Biochemist: The target is CD209 antigen-like protein D from Saccostrea cucullata.

Target sequence: MIFIHAGEGWMFYGNHYYLNIRSNATWHNAKLACENIGAHLVTIETEEENTWLTETFVPVWDHAECSSWWHCCSHWIGANDIEQEGRFVWTENNNNVTSYSNWYPGEPDDNSGQHCVDLCRHGFWEDASCNKITSYICEMD

Starting minibinder sequence: GPVARYLRENFTRDELREILDALQAKRAELQRAQAADPGGRDPPEVRKNRARAIRYTSQEIAEVQEALAQ

Structural biologist: All structures and binding effects here are computed predictions, not measurements.

Biochemist: Round 1 is Y6L/L23M/E60H. Binder Y6 packs against target W61 and H63 and hydrogen-bonds to their backbone, while L23 grazes target R121. Binder E60 touches target W61, salt-bridges R121 and hydrogen-bonds to H122. Is the set expected to enhance or reduce affinity?

Structural biologist: To reduce it sharply, so the starting design remains the incumbent. No reliable binding mode emerges. Losing the tyrosine's hydrogen bonds or the glutamate's charge could be responsible.

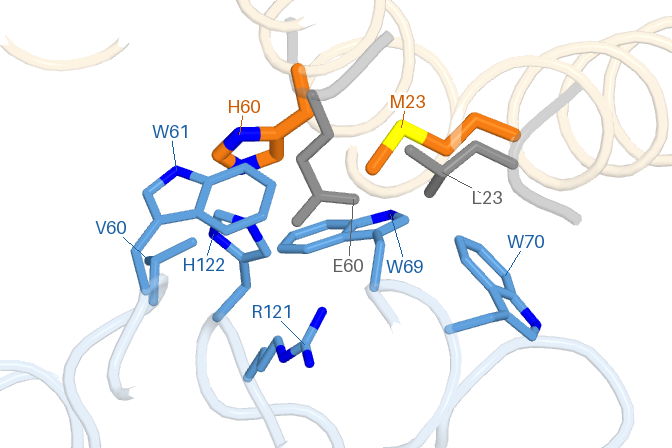
E60H and L23M near target W61, R121 and H122, with old side chains gray, new ones orange and target residues blue. Throughout, dashed lines are the polar contacts of just the one model drawn; the text goes by what most predictions agree on, which may be fewer bonds.

Biochemist: Round 2 is L7Y/I19F/Y56H. L7 rests on target W61, I19 on target W70, and Y56 on target H122 and F124. Would this help or hurt the predicted interaction?

Structural biologist: Hurt, badly, and the binder cannot be placed with confidence. Reshaping several hydrophobic contacts at once may spoil the fit.

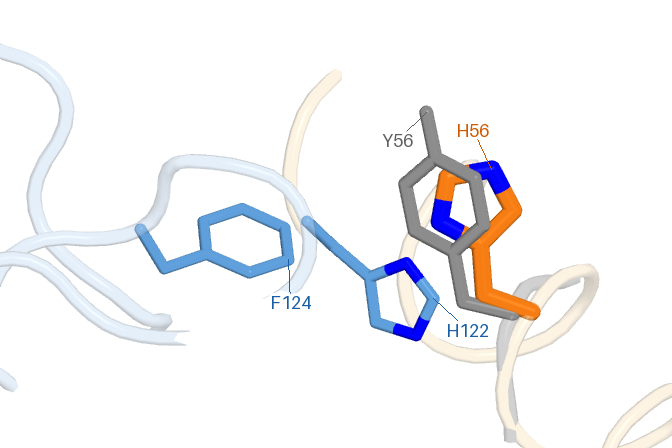
Y56H, overlaid on the earlier design's pose, beside target H122 and F124.

Biochemist: Round 3 is K48R, in helix 3, where the lysine just reaches target E47. True or false: it would boost predicted affinity.

Structural biologist: True, and it becomes the incumbent. The arginine lightly touches target E47 and N102. Its broader charged group may suit the glutamate, though such faint contacts explain little.

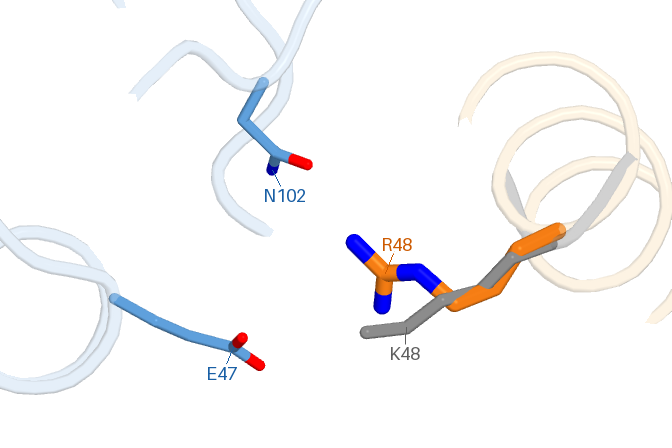
K48R beside target E47 and N102.

Biochemist: Round 4 is Q34E/R52L/E63Q. Q34 has no lasting target contact, R52 skims target E47, N102, H122 and F124, and E63 brushes target W61. Does this make a better predicted binder?

Structural biologist: Yes, and all three carry forward. E34 stays clear, L52 grazes target F124, and Q63 hydrogen-bonds to target W61. Binder K26, E60 and V64 gain packing against target Y104, V60 and W61, respectively. Neutral side chains may suit this aromatic surface, but no substitution can take sole credit.

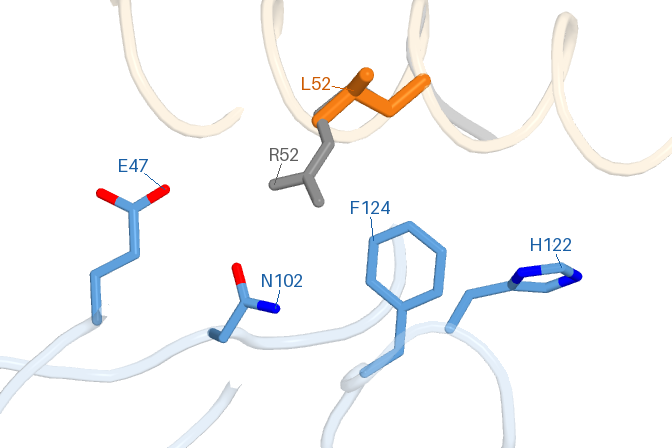
R52L among target E47, N102, H122 and F124.

Biochemist: Round 5 is L30Y, in helix 2, where the leucine lies against target P105. Should we expect higher or lower affinity?

Structural biologist: Lower, by prediction, so leucine stays. The tyrosine still meets P105, but binder K26 loses its packing against target Y104. Leucine's shape probably fits this spot better.

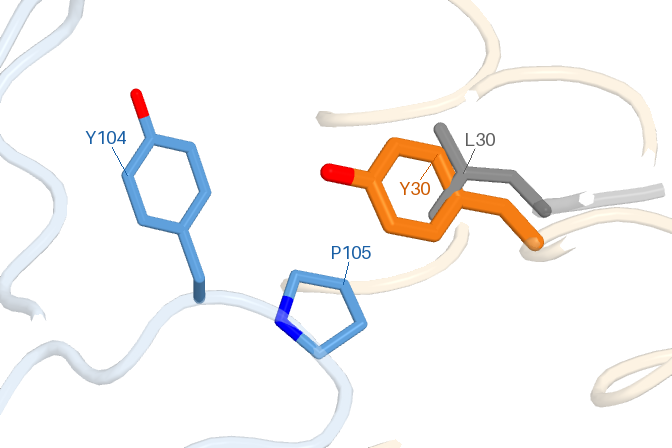
L30Y beside target Y104 and P105.

Biochemist: Round 6 is F11Y/N49R/Y56D. F11 leans on target H63, and Y56 on target H122 and F124. N49 also touches F124 and hydrogen-bonds to target N102 and the W103 backbone. Would the modelled interaction be helped or hurt?

Structural biologist: Hurt severely, with no dependable complex. Arginine may be too long for the asparagine's hydrogen bonds, and aspartate is probably a poor replacement for a packed ring.

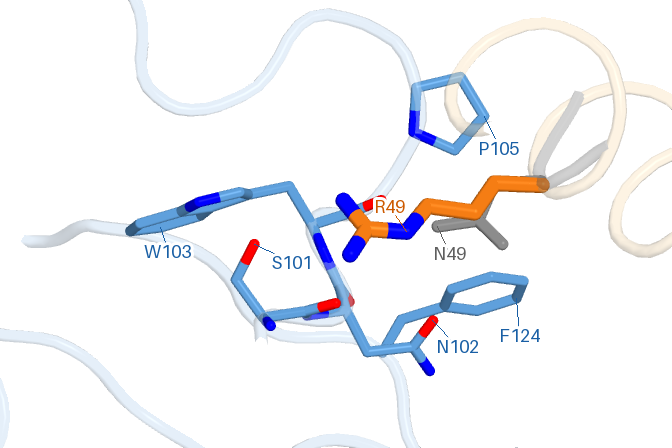
N49R, overlaid on the earlier design's pose, near target N102, W103 and F124.

Biochemist: Round 7 is I19E, in helix 2. The isoleucine now nestles against target W61 and W69. True or false: predicted affinity would rise.

Structural biologist: False; it falls. The glutamate hydrogen-bonds to target W69 and lies against W69 and W70, but leaves W61. Binder E60 loses target V60, and binder Q63 its bond to W61. A charge seems to suit these tryptophans less than an aliphatic group.

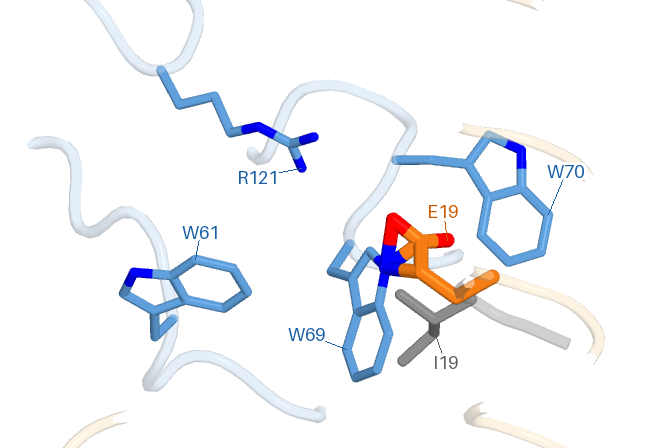
I19E among target W61, W69 and W70.

Biochemist: Round 8 is K26E/V46T. K26, in helix 2, lies along target Y104, while V46, in helix 3, has no consistent contact. Is this predicted to be a better binder?

Structural biologist: Yes, and it takes over as incumbent. E26 hydrogen-bonds to target Y104 and salt-bridges R121, while T46 meets target P105. Binder E45 gains hydrogen bonds to target S101 and the W103 backbone, and binder E60 adds packing against target H122. Reversing the charge near an arginine plausibly helps, though neither substitution is tested alone.

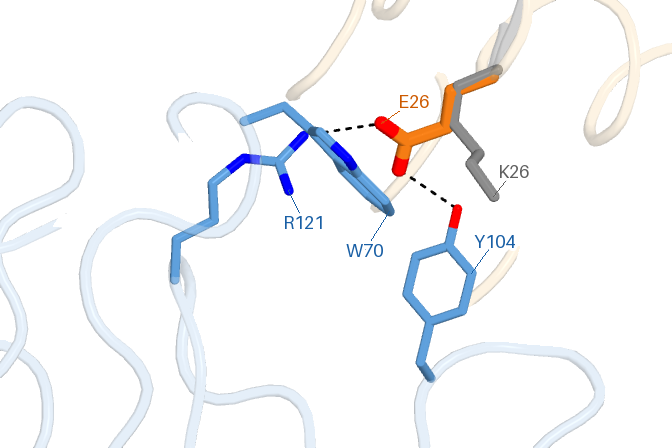
K26E near target W70, Y104 and R121.

Biochemist: Round 9 is N10T/I19Y/Y56N. N10 makes a backbone hydrogen bond with target H63, I19 contacts target W61 and W69, and Y56 covers target H122 and F124. Is this expected to be affinity-enhancing or affinity-reducing?

Structural biologist: Expected to be strongly reducing, and the binder's placement is uncertain. Losing the ring at 56 or crowding position 19 might contribute.

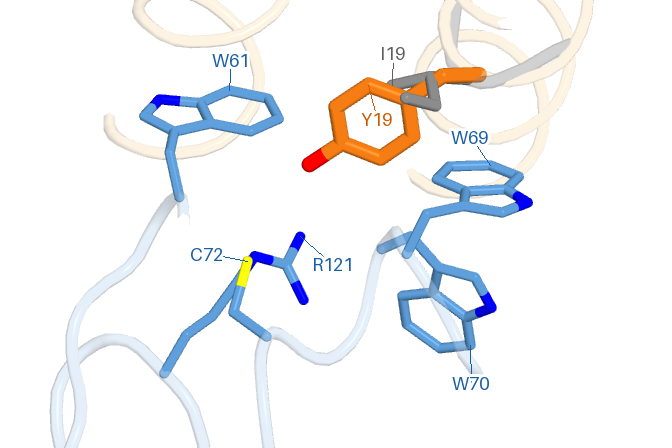
I19Y, overlaid on the earlier design's pose, near target W61, W69 and W70.

Biochemist: Round 10 is L23D/T46W. L23 brushes target W61 and R121, and T46 sits against target P105. Would this help or hurt predicted binding?

Structural biologist: Hurt. D23 salt-bridges target R121, and W46 reaches target G106 and hydrogen-bonds to the E107 backbone. But position 46 gives up P105, and binder Q63 loses its bond to target W61. The new contacts may not repay those losses and the cost of stripping water from aspartate.

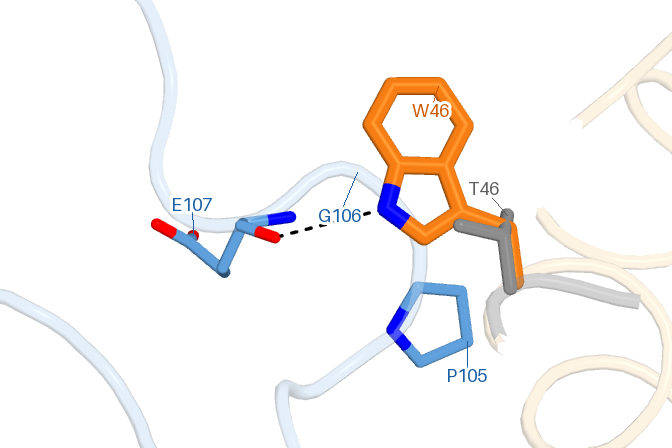
T46W beside target P105, G106 and E107.

Biochemist: Round 11 is Y6F/E18R/L30I. Y6 rests on target W61 and hydrogen-bonds to its backbone, E18 has no stable contact, and L30 spans target Y104 and P105. True or false: this would boost computed affinity.

Structural biologist: False; it drops steeply. F6 keeps the packing but lacks the hydroxyl for the bond, and I30 retains only Y104. Binder E45 and T46 also lose their hold on the target's S101–P105 loop. The damage may come from both patches.

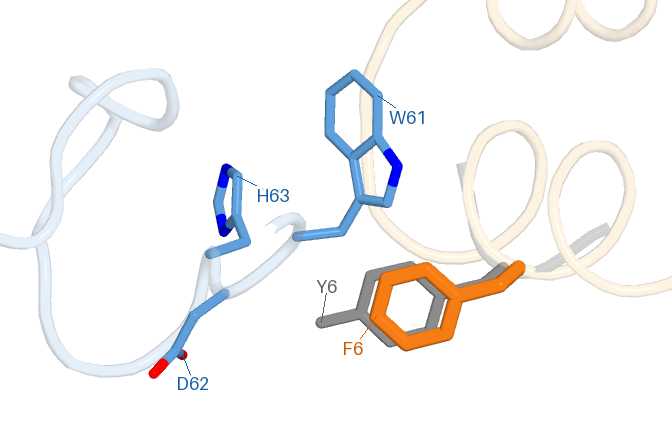
Y6F beside target W61, D62 and H63.

Biochemist: Round 12 is F11V/A22S. F11, in a binder loop, contacts target H63, and A22 has no regular partner. Does this make a better binder in the predictions?

Structural biologist: No, it is about the same, so the incumbent stays. V11 shifts to target W69, and S22 skims target W70 and H71. Binder L7 picks up W69 and binder I19 picks up W70, perhaps offsetting the lost H63 contact.

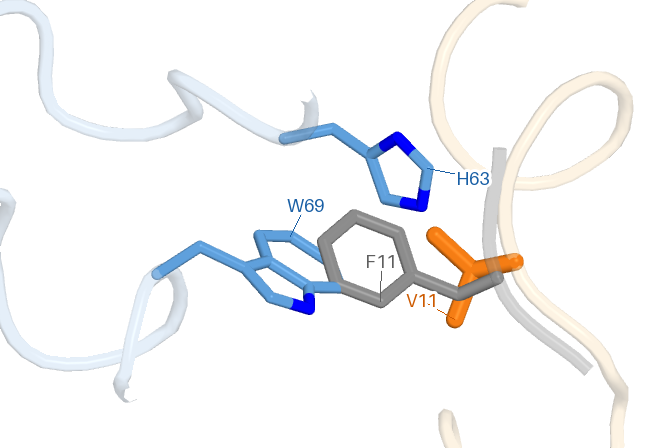
F11V near target H63 and W69.

Biochemist: Round 13 is F11V alone, again replacing the ring against target H63. Is it expected to enhance or reduce affinity?

Structural biologist: Expected to do neither, and F11 is retained. Valine still touches H63, while binder I19 trades target W61 for W70. A ring appears unnecessary at position 11.

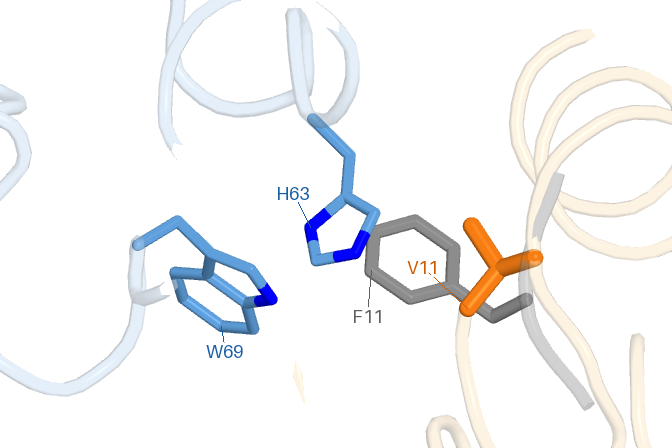
F11V with target H63 and W69.

Biochemist: Round 14 is E45I/T57I/E60N, all in helix 3. E45 hydrogen-bonds to target S101 and the W103 backbone, and T57 grazes target R121. E60 sits among target V60, W61, R121 and H122, salt-bridging R121 and hydrogen-bonding to H122. Would this help or hurt the modelled interaction?

Structural biologist: Hurt. I45 disengages, I57 brushes target Y104, and N60 contacts target W61 and W69, keeping the H122 bond but no salt bridge. Binder E26 also loses its bridge, and T46 leaves target P105. Weaker charge pairing and loop anchoring are likely causes.

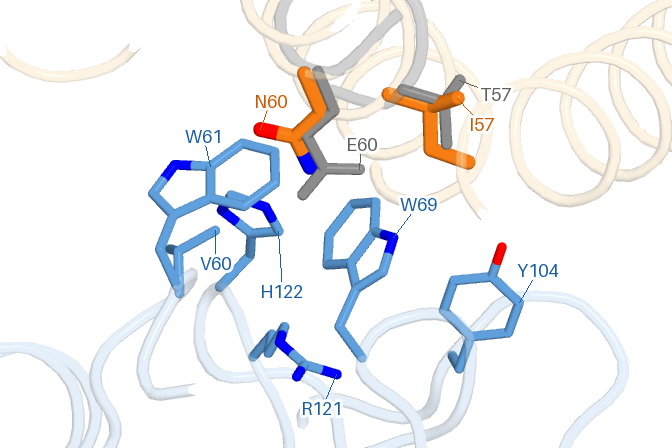
E60N and T57I near target W61, Y104, R121 and H122.

Biochemist: Round 15 is A53L/E60D. A53 faces target F124, and E60 holds target V60, W61, R121 and H122. True or false: predicted affinity would go up.

Structural biologist: False; it goes down, although L53 adds target Y104 and P105. D60 keeps the salt bridge and hydrogen bond but packs only against W61, to which binder Q63 loses its bond. Aspartate may be too short, or leucine too bulky.

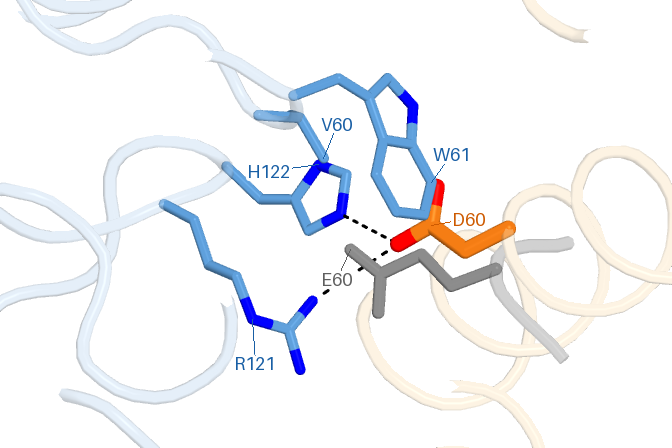
E60D among target V60, W61, R121 and H122.

Biochemist: Round 16 is E18R/R50A. E18 has no persistent target contact, and R50 lies against target P105. Does this improve the binder's predicted binding?

Structural biologist: No, it worsens it. R18 stays free and A50 still touches P105, but binder E45 and T46 lose their contacts with that target loop. The long arginine at 50 may support this patch, though an effect of E18R cannot be excluded.

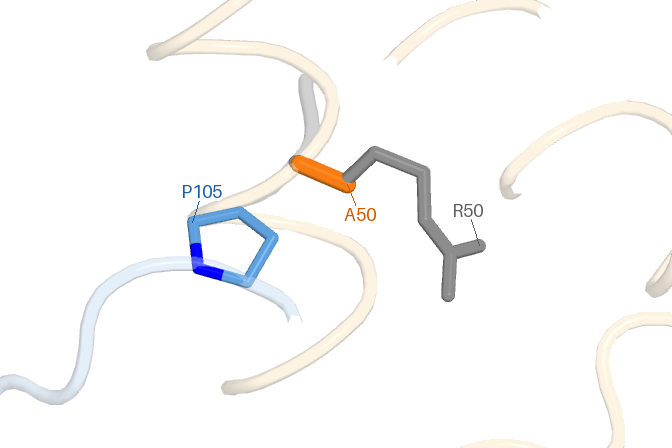
R50A beside target P105.

Biochemist: Round 17 is E18F/E26T/R50Y. E18 lacks a steady partner, E26 bonds with target Y104 and R121, and R50 meets target P105. Is affinity expected to be enhanced or reduced?

Structural biologist: Expected to be greatly reduced. Binder F18 and I19 gain target W70, and Y50 keeps P105. However, T26 only skims Y104, and binder E45 and T46 release the target loop. Extra hydrophobic contact apparently cannot replace the polar network.

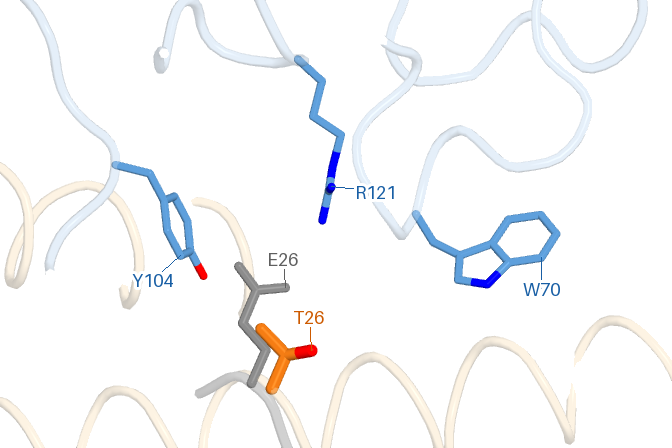
E26T near target W70, Y104 and R121.

Biochemist: Round 18 is Y56F/E60D. Y56 rests on target H122 and F124, and E60 engages target V60, W61, R121 and H122. Would this help or hurt the computed interaction?

Structural biologist: Hurt. F56 keeps the same partners, while D60 keeps its polar bonds but packs only against W61. Binder E26 loses its bridge to R121, E45 its bond to target W103, and T46 its contact with target P105. As in round 15, the shorter acid is a suspect, but it is never isolated.

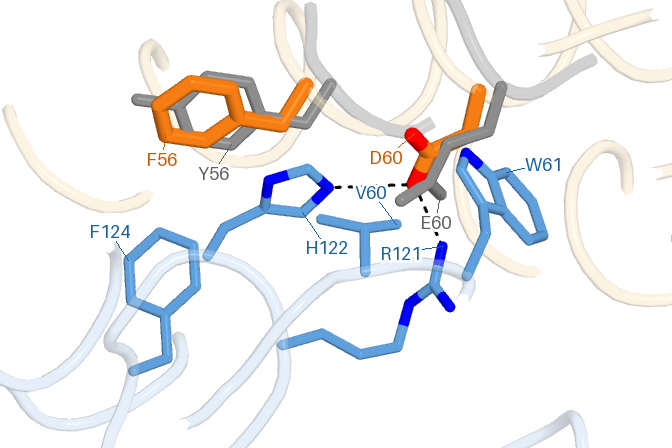
E60D and Y56F near target W61, R121, H122 and F124.

Biochemist: Round 19 is E26F/L30W/R50M. E26 bonds with target Y104 and R121, L30 covers target Y104 and P105, and R50 also touches P105. True or false: this would boost modelled affinity.

Structural biologist: False; it falls a long way. F26 turns to target W70, W30 keeps only Y104, and M50 stays on P105. Binder Y6 gains a bond to the target H63 backbone, but binder T46 leaves P105. Losing E26's polar bonds probably contributes, as it may in round 17.

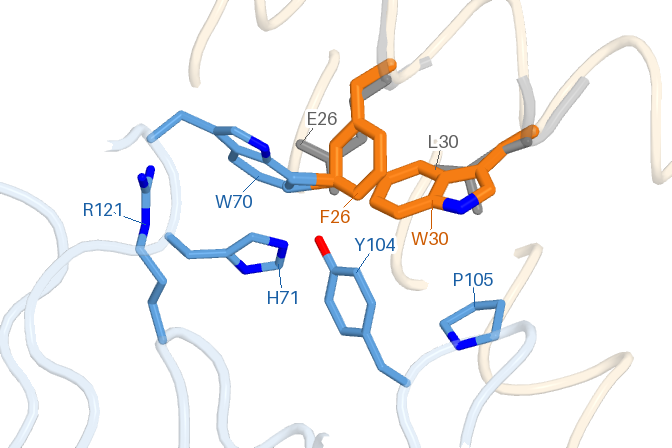
E26F and L30W near target W70, Y104, P105 and R121.

Biochemist: Which design ranks highest overall?

Structural biologist: The round 8 incumbent, carrying K26E/Q34E/V46T/K48R/R52L/E63Q. It is predicted to bind far better than the start, with a confidently modelled interface.

Its sequence: GPVARYLRENFTRDELREILDALQAERAELQRAEAADPGGRDPPETRRNRALAIRYTSQEIAQVQEALAQ

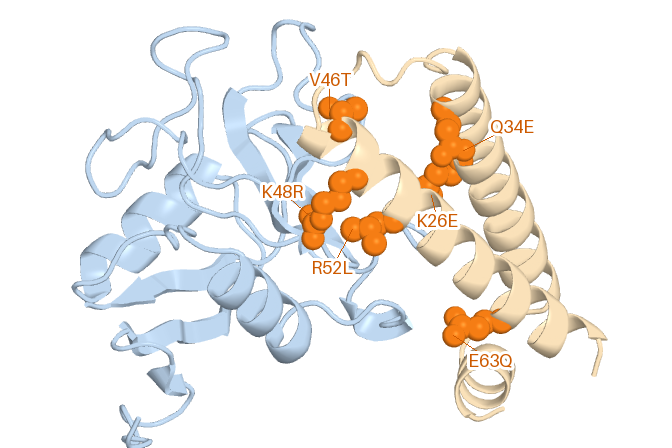
The final complex, with the target pale blue, the binder pale orange and side chains that differ from the start as orange spheres.

Biochemist: What does this target want from a binder?

Structural biologist: The predictions favor glutamates at binder positions 26 and 60, both pairing with target R121. Around target W61, they favor hydrophobic packing from binder V3, Y6, L7, I19 and V64, with hydrogen bonds from Y6 and Q63. Along the target's S101–P105 loop, they favor hydrogen bonds from binder E45 and N49 and packing from L30, T46 and R50. Binder A53 and an aromatic ring at 56 cover target F124, and binder R48 pairs with target E47. Position 11 tolerates valine.

They disfavor glutamate at 19 and tyrosine at 30. Variants that lose the ring at 56, replace R50, neutralize 26, or shorten or neutralize 60 also fare worse, although that evidence comes from combined substitutions. Here, a new contact seldom pays when it displaces an established one.